Side-chain replacements in a nanobody against a lipocalin-like domain-containing protein

Target, a lipocalin-like domain-containing protein (possibly one domain of it): MKKSIIFCALLVLFCSCSNDNIKAVTTDYQGKWELYQMSGNIPNGETTGAAMEWQEYYFFNTDGSFTKSRTRNGTKTEISGTYIITKIQEESFLELTYKTNSELIGSCYGNNKEELTILPNSVLSSSWKNCDGPGLEYKKTN

Starting nanobody, numbered sequentially rather than by an antibody scheme: DVQLQASGGGSVQAGGSLRLSCVASQNLSLFVSFGWYRQVPGSQRERVALIYRDRPTYAGSVEGRFTISRDNAKNSIYLQMNNLKPEDSAVYYCRANKNGTYWGQGTQVTVSS

Modelled complex:
Amino acid sequence: MKKSIIFCALLVLFCSCSNDNIKAVTTDYQGKWELYQMSGNIPNGETTGAAMEWQEYYFFNTDGSFTKSRTRNGTKTEISGTYIITKIQEESFLELTYKTNSELIGSCYGNNKEELTILPNSVLSSSWKNCDGPGLEYKKTN
Amino acid sequence: DVQLQASGGGSVQAGGSLRLSCVASQNLSLFVSFGWYRQVPGSQRERVALIYRDRPTYAGSVEGRFTISRDNAKNSIYLQMNNLKPEDSAVYYCRANKNGTYWGQGTQVTVSS
Repeated sequence: MKKSIIFCALLVLFCSCSNDNIKAVTTDYQGKWELYQMSGNIPNGETTGAAMEWQEYYFFNTDGSFTKSRTRNGTKTEISGTYIITKIQEESFLELTYKTNSELIGSCYGNNKEELTILPNSVLSSSWKNCDGPGLEYKKTN
Repeated sequence: DVQLQASGGGSVQAGGSLRLSCVASQNLSLFVSFGWYRQVPGSQRERVALIYRDRPTYAGSVEGRFTISRDNAKNSIYLQMNNLKPEDSAVYYCRANKNGTYWGQGTQVTVSS
């Protein structure tokens, strides 16, 4: 609510530190994350740019929603869901939950969930490679 | 460096059982997933069973007959194969993942009618 933020800003040169921290955390992932590298189990299987078998991005919103878009053979397919930040055994990742099943979902669980491991240097890495999926690496582009 | 050493293959008549073992050179808690795969000559290697984190899954052709398990204390992954069929004959490979994919050497399973 804009008014709550504005009132925190008005009292706020003392309260907005909390709001600024919250915004900073949520904006760390907000925006467009584009697939920049594919890899596989085949030697020399890494591809980048136009050489990749498909083009793909996520757009993460600050309200915890997201869209995934894949362009393959000239056809764009889009699906959406929600995401959270979660931790398993000292590994932090984005856990994505889709509203419907789709071929776009790269899951080792065989369900409507997907995991993107949070790596250094603003990289997200798909966990799908752990169950015979391709290696998929994403960079933030906006 | 990760090494995986698979064993336990052999010849058995249809309806029999075998237990495959795969010993890792590192603590199993360091890995995200473990699997058993098989390959017949002229075919691609196919997944038979997988543990991802702690959840096992199976190929439909082996569900109810095969069980994947692990023993962290022995750094070992197992494939218990029951009610074996001639079509289960293949070279079996174990696999583990953490920041990369690691394969064991194959162990031959031969099921005669």

Every structure and outcome here is a computed prediction, and none comes from a laboratory measurement.

1. Is N97K, in the binder's CDR3, expected to increase affinity over the starting design?

Result: Yes, an increase is expected. N97 only grazes target K129 and N130, whereas K97 rests against N130 and hydrogen-bonds to the K129 backbone. Lysine's longer reach and charged tip may suit this spot. Elsewhere, binder Y52 switches a hydrogen bond from target S127 to N130, binder R95 takes over from R47 in bonding to the target C131 backbone, and binder T57 meets target Y109. This variant becomes the baseline, the best design so far, on which further replacements are made.

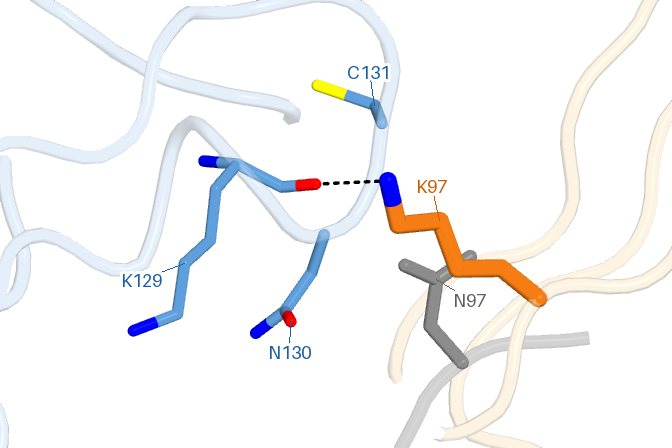
N97K beside target K129, N130 and C131, with the old side chain gray, the new one orange and target residues blue. Here and below, any dashes link polar atoms that lie close in one sampled model; only those that persist from model to model count as bonds in the text.

2. True or false: the Y52L variant, altered in CDR2, would outperform the baseline in predicted binding.

Result: False, it would underperform. Y52 lies against target C108, Y109 and N130 and hydrogen-bonds to N130. Leucine keeps the Y109 and N130 contacts but loses C108 and the bond, suggesting that a broad ring covers this patch better. Binder R95 also loses its salt bridge to target D132, and new contacts from binder R47, R53 and R55 do not compensate. Y52 stays.

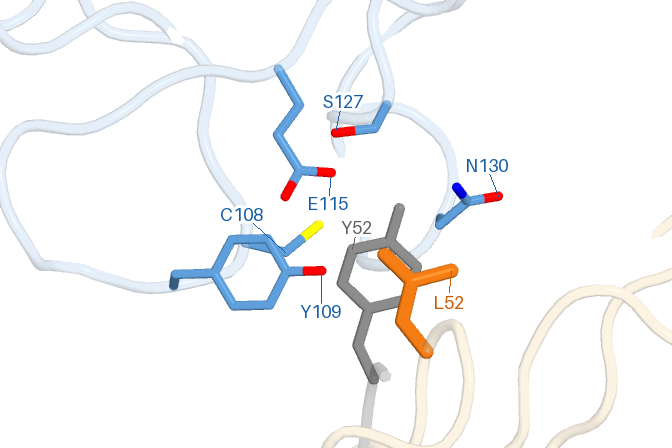
Y52L with target C108, Y109, E115, S127 and N130.

3. In which direction does S33A, in CDR1, push predicted binding?

Result: Downward. Serine hydrogen-bonds to the backbone of target N130, while alanine, lacking the hydroxyl, hardly reaches that residue. Binder R55 gains a salt bridge to target E115, but binder V32 leaves N130, and binder R95 and K97 lose their bonds to the target backbone at C131 and K129. The cost may lie in this wider loosening more than in the hydroxyl alone. The baseline keeps S33.

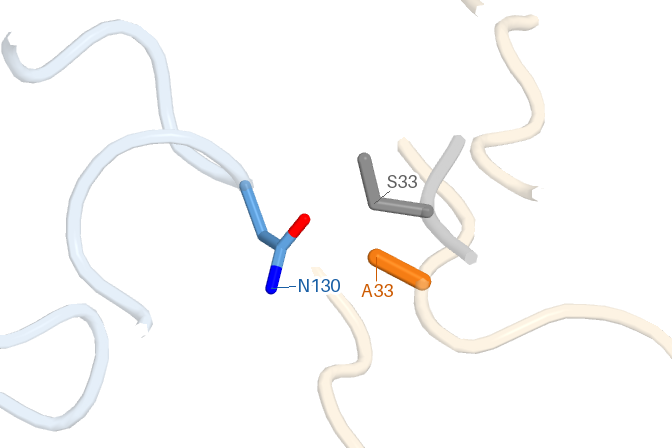
S33A next to target N130.

4. How would you characterise the combined impact of F34L in CDR1 and Y52F and R55N in CDR2 on the modelled bound state?

Result: The bound state is stabilised. Position 34 has no lasting target contact before or after. F52 gives up the hydrogen bond to target N130 but keeps a ring, which now touches E115 and S127 as well as C108, Y109 and N130. N55 lies against target Y109, as arginine did, and adds a hydrogen bond to its backbone. Binder R47 regains the C131 backbone bond as R95 shifts to the N130 backbone, while binder K97 loses its K129 bond and T57 its Y109 contact. No single replacement can be credited, and all three enter the baseline.

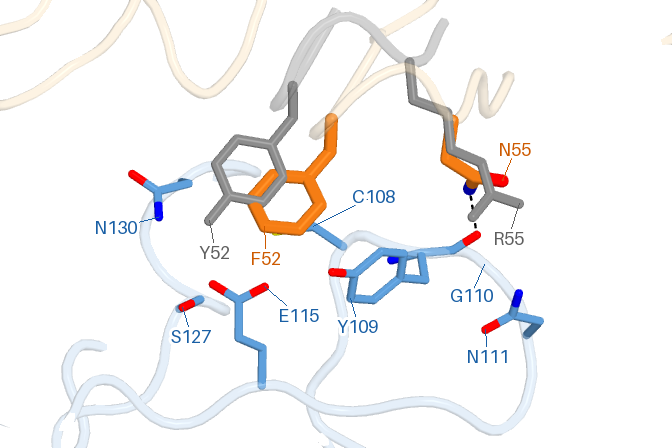
Y52F and R55N with target C108, Y109, G110, N111, E115, S127 and N130.

5. Is S29L, in CDR1, expected to increase the binder's affinity for the target?

Result: No; essentially no change is expected. Serine and leucine both merely brush target Q89, so the larger hydrophobic side chain apparently finds nothing to bury itself against. S29 is retained.

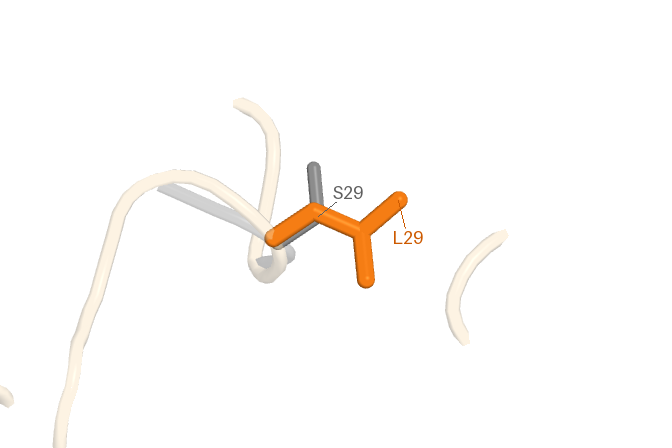
S29L, with no target residue close enough to be drawn.

6. True or false: the N55T variant, altered in CDR2, would beat the baseline in predicted binding.

Result: False, the two would roughly tie. Threonine stays against target Y109 but drops asparagine's hydrogen bond to its backbone. That bond therefore seems to add little. The baseline keeps N55.

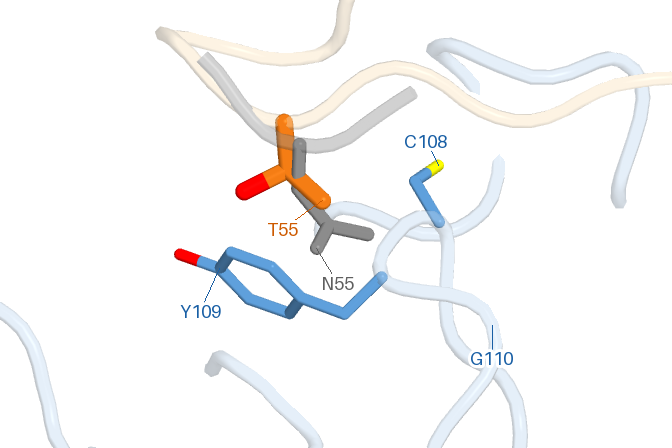
N55T with target C108, Y109 and G110.

7. In which direction does S33A push predicted binding when made on the present baseline?

Result: Nowhere; it stays about level. Alanine again loses the hydrogen bond to the target N130 backbone, but this time the other contacts hold, unlike in variant 3. The value of the hydroxyl appears to depend on the surrounding design. S33 remains.

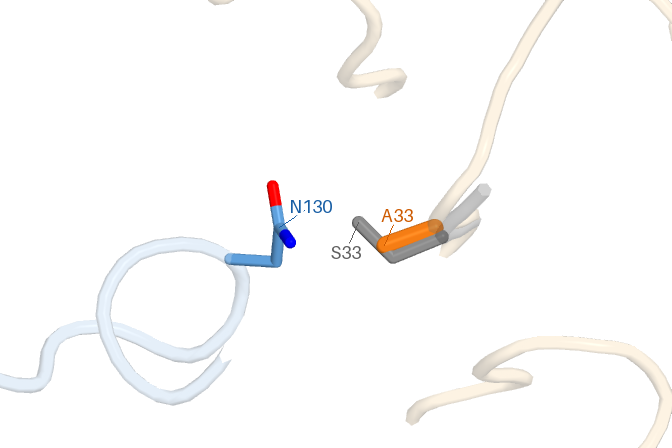
S33A beside target N130.

8. How would you characterise the impact of K97V, in CDR3, on the modelled bound state?

Result: The bound state is destabilised. Both side chains touch target N130, so the contacts do not explain the decline. A short, nonpolar residue may be a poorer neighbour for this polar surface than flexible, charged lysine. K97 stays.

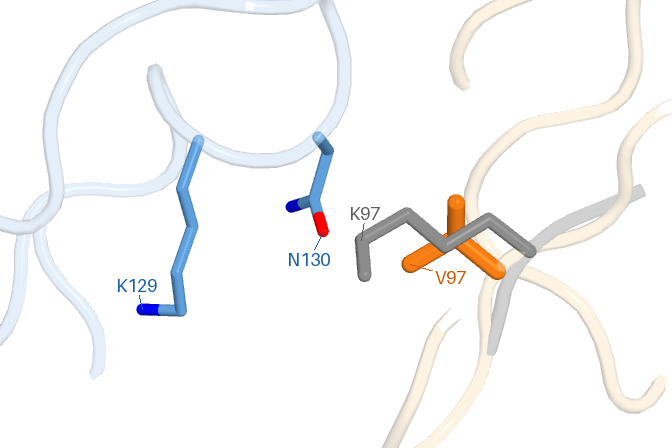
K97V with target K129 and N130.

9. Are S33R in CDR1, N55D in CDR2 and K97G in CDR3 together expected to increase affinity?

Result: No; a large decrease is expected. In the baseline, S33 and N55 hydrogen-bond to the target backbone at N130 and Y109, and K97 leans on N130. The variant cannot be placed reliably on the target, so its contacts are unknown. Arginine may crowd the serine site, aspartate adds negative charge, and glycine removes a side chain, but their effects cannot be separated. None is kept.

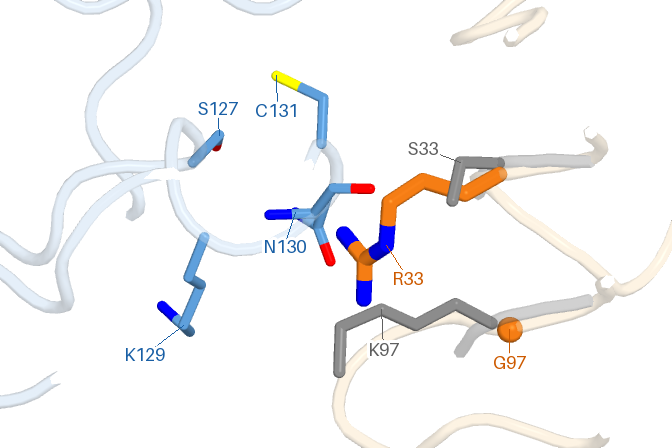
S33R and K97G laid onto the earlier design's pose, with target S127, K129, N130 and C131.

10. True or false: the V32P variant, altered in CDR1, would outperform the baseline in predicted binding.

Result: True, it would outperform it. Valine touches target N130, whereas proline has no persistent target contact. Neighbouring binder S33 now nestles against N130 as well as bonding to it, and binder N55 loses its bond to the target Y109 backbone. These shifts do not clearly explain the gain, though proline restricts the backbone and may hold CDR1 in a favourable shape. P32 joins the baseline.

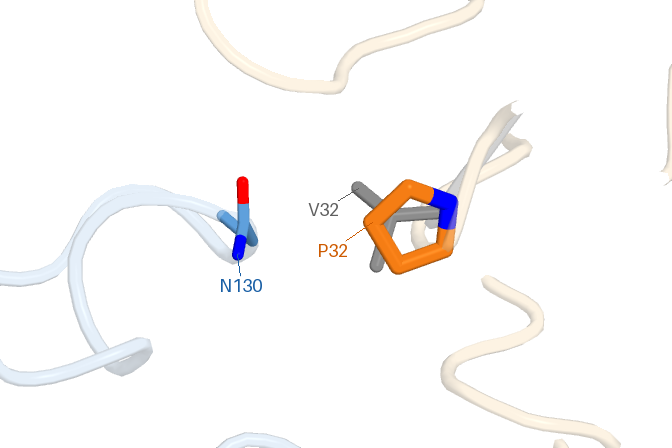
V32P near target N130.

11. In which direction does K97L, in CDR3, push predicted binding?

Result: Downward. Leucine touches target N130 just as lysine does, so again the contacts offer no explanation. With both valine and leucine falling short, lysine's charge or reach seems to matter more than hydrophobic bulk. K97 is retained.

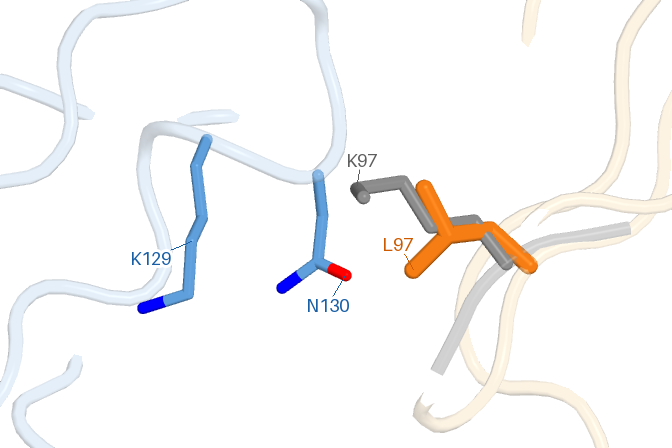
K97L with target K129 and N130.

12. How would you characterise the joint impact of L30V in CDR1 and F52L and R53H in CDR2 on the modelled bound state?

Result: The bound state is strongly destabilised, and no dependable binding arrangement emerges. In the baseline, L30 only skims target Q89, but F52 spans five target residues, and R53 lies against target I88, F93 and E115, forming a salt bridge with E115. Leucine removes the ring, as in variant 2, and histidine is shorter than arginine and mostly uncharged. The CDR2 replacements are plausible causes, although none of the three is isolated here. The baseline stands.

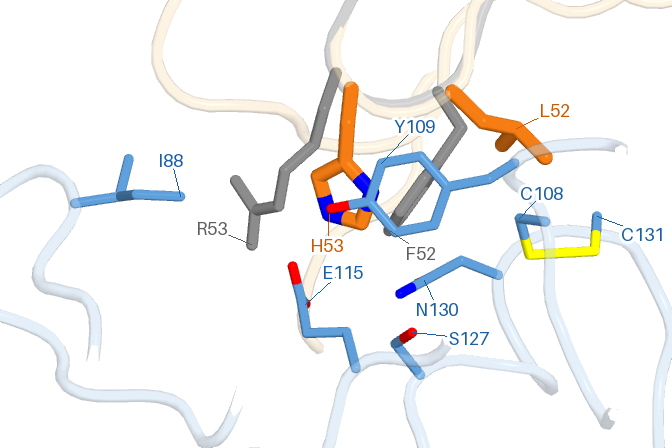
R53H and F52L laid onto the earlier design's pose, with target I88, C108, Y109, E115, S127, N130 and C131.

13. Are P32L in CDR1, T57N in CDR2 and K98R in CDR3 together expected to increase affinity?

Result: No; a large decrease is expected. L32 grazes target E91 and N130, where proline had no regular contact. N57 settles against target G110, in place of threonine's faint contacts with C108, Y109 and G110. R98 preserves lysine's salt bridge to target E91. Binder R53 also pairs with E91, but framework R47 loses its salt bridge to target D132. That loss, or the removal of proline's constraint, could contribute, though no one replacement can be blamed. All three are dropped.

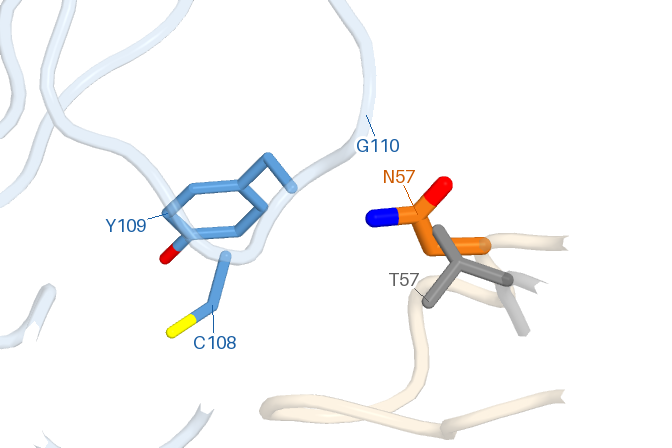
T57N with target C108, Y109 and G110.

14. True or false: the T57V variant, altered in CDR2, would surpass the baseline in predicted binding.

Result: False, it would underperform. Valine has threonine's shape with a methyl in place of the hydroxyl. It still skims target C108 and Y109 but no longer G110. So small a contact change explains little, but a polar group may suit this edge of the interface. T57 stays.

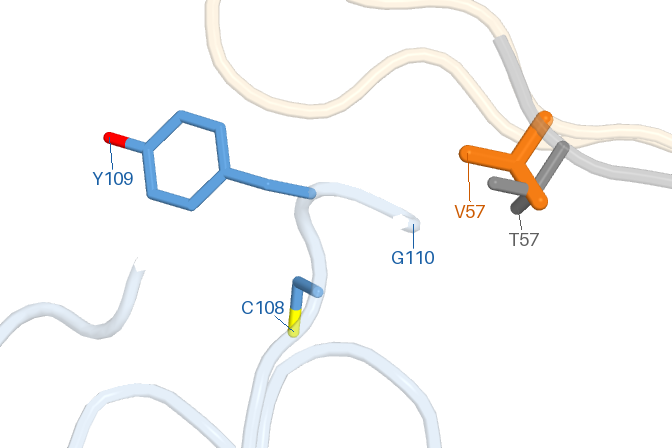
T57V with target C108, Y109 and G110.

15. In which direction does S33I, in CDR1, push predicted binding?

Result: Sharply downward. Isoleucine touches target N130 but cannot make serine's hydrogen bond. Binder F52 also loses N130, and binder R47 loses its bond to the target C131 backbone. Since alanine is tolerated in variant 7, branched bulk displacing the neighbours is a likelier cause than the missing hydroxyl alone. The baseline keeps S33.

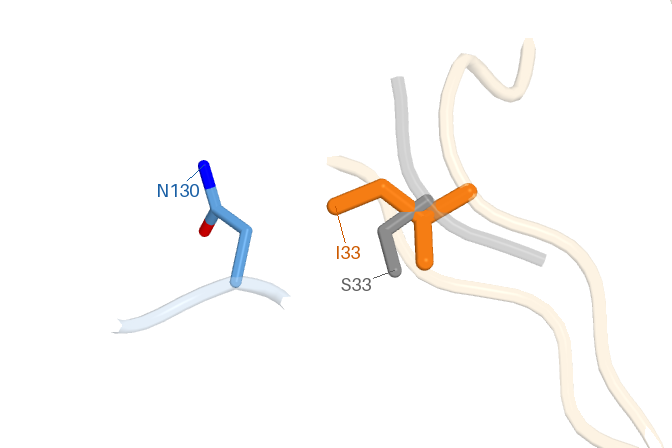
S33I next to target N130.

16. How would you characterise the impact of T57Y, in CDR2, on the modelled bound state?

Result: The bound state is strongly destabilised. Where threonine makes only glancing contact, tyrosine presses against target C108 and Y109 and hydrogen-bonds to the backbone of both. These added contacts do not explain the outcome, although the large ring may carry a cost in fit. T57 is retained.

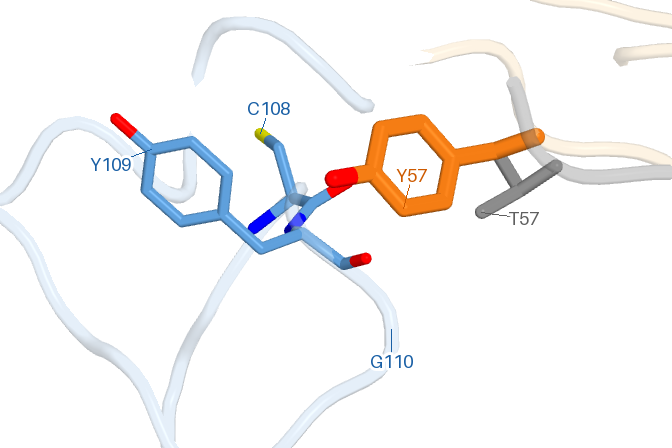
T57Y with target C108, Y109 and G110.

The best design overall is variant 10, which carries V32P, F34L, Y52F, R55N and N97K. It is predicted to bind far better than the starting nanobody, with moderate confidence in the modelled interface.

Final sequence: DVQLQASGGGSVQAGGSLRLSCVASQNLSLFPSLGWYRQVPGSQRERVALIFRDNPTYAGSVEGRFTISRDNAKNSIYLQMNNLKPEDSAVYYCRAKKNGTYWGQGTQVTVSS

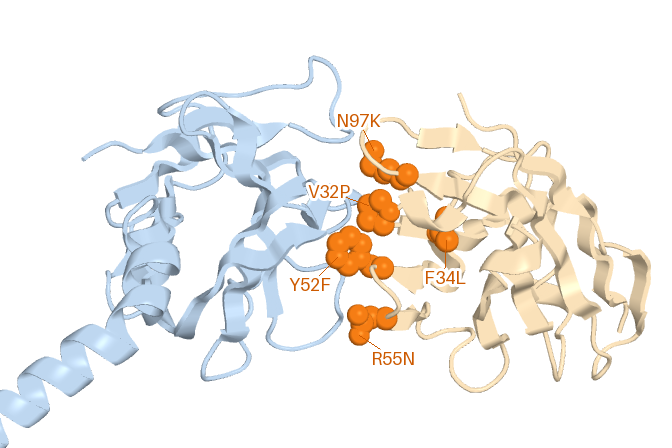
The whole final complex, with the target pale blue, the binder pale orange and side chains that differ from the start as orange spheres.

The predictions favour a binder that grips the target's N130 to D132 stretch while covering the patch around Y109 and E115. Framework Y37 and R47 and CDR3 R95 converge on target D132, the arginines through salt bridges, and framework L50 rests on target C131. Binder R53 and K98 supply positive charges for target E115 and E91. These roles come mainly from the modelled contacts, since none of these positions is replaced on its own.

Among the replacements, the predictions favour an aromatic ring at binder position 52, a small residue at 33, preferably serine, and lysine at 97, all touching target N130. They also favour proline at binder position 32 and threonine at 57, while 29 and 55 tolerate the alternatives tried singly. They argue against bulk at 33, leucine at 52, valine or leucine at 97, and valine or tyrosine at 57, even where a replacement adds contacts.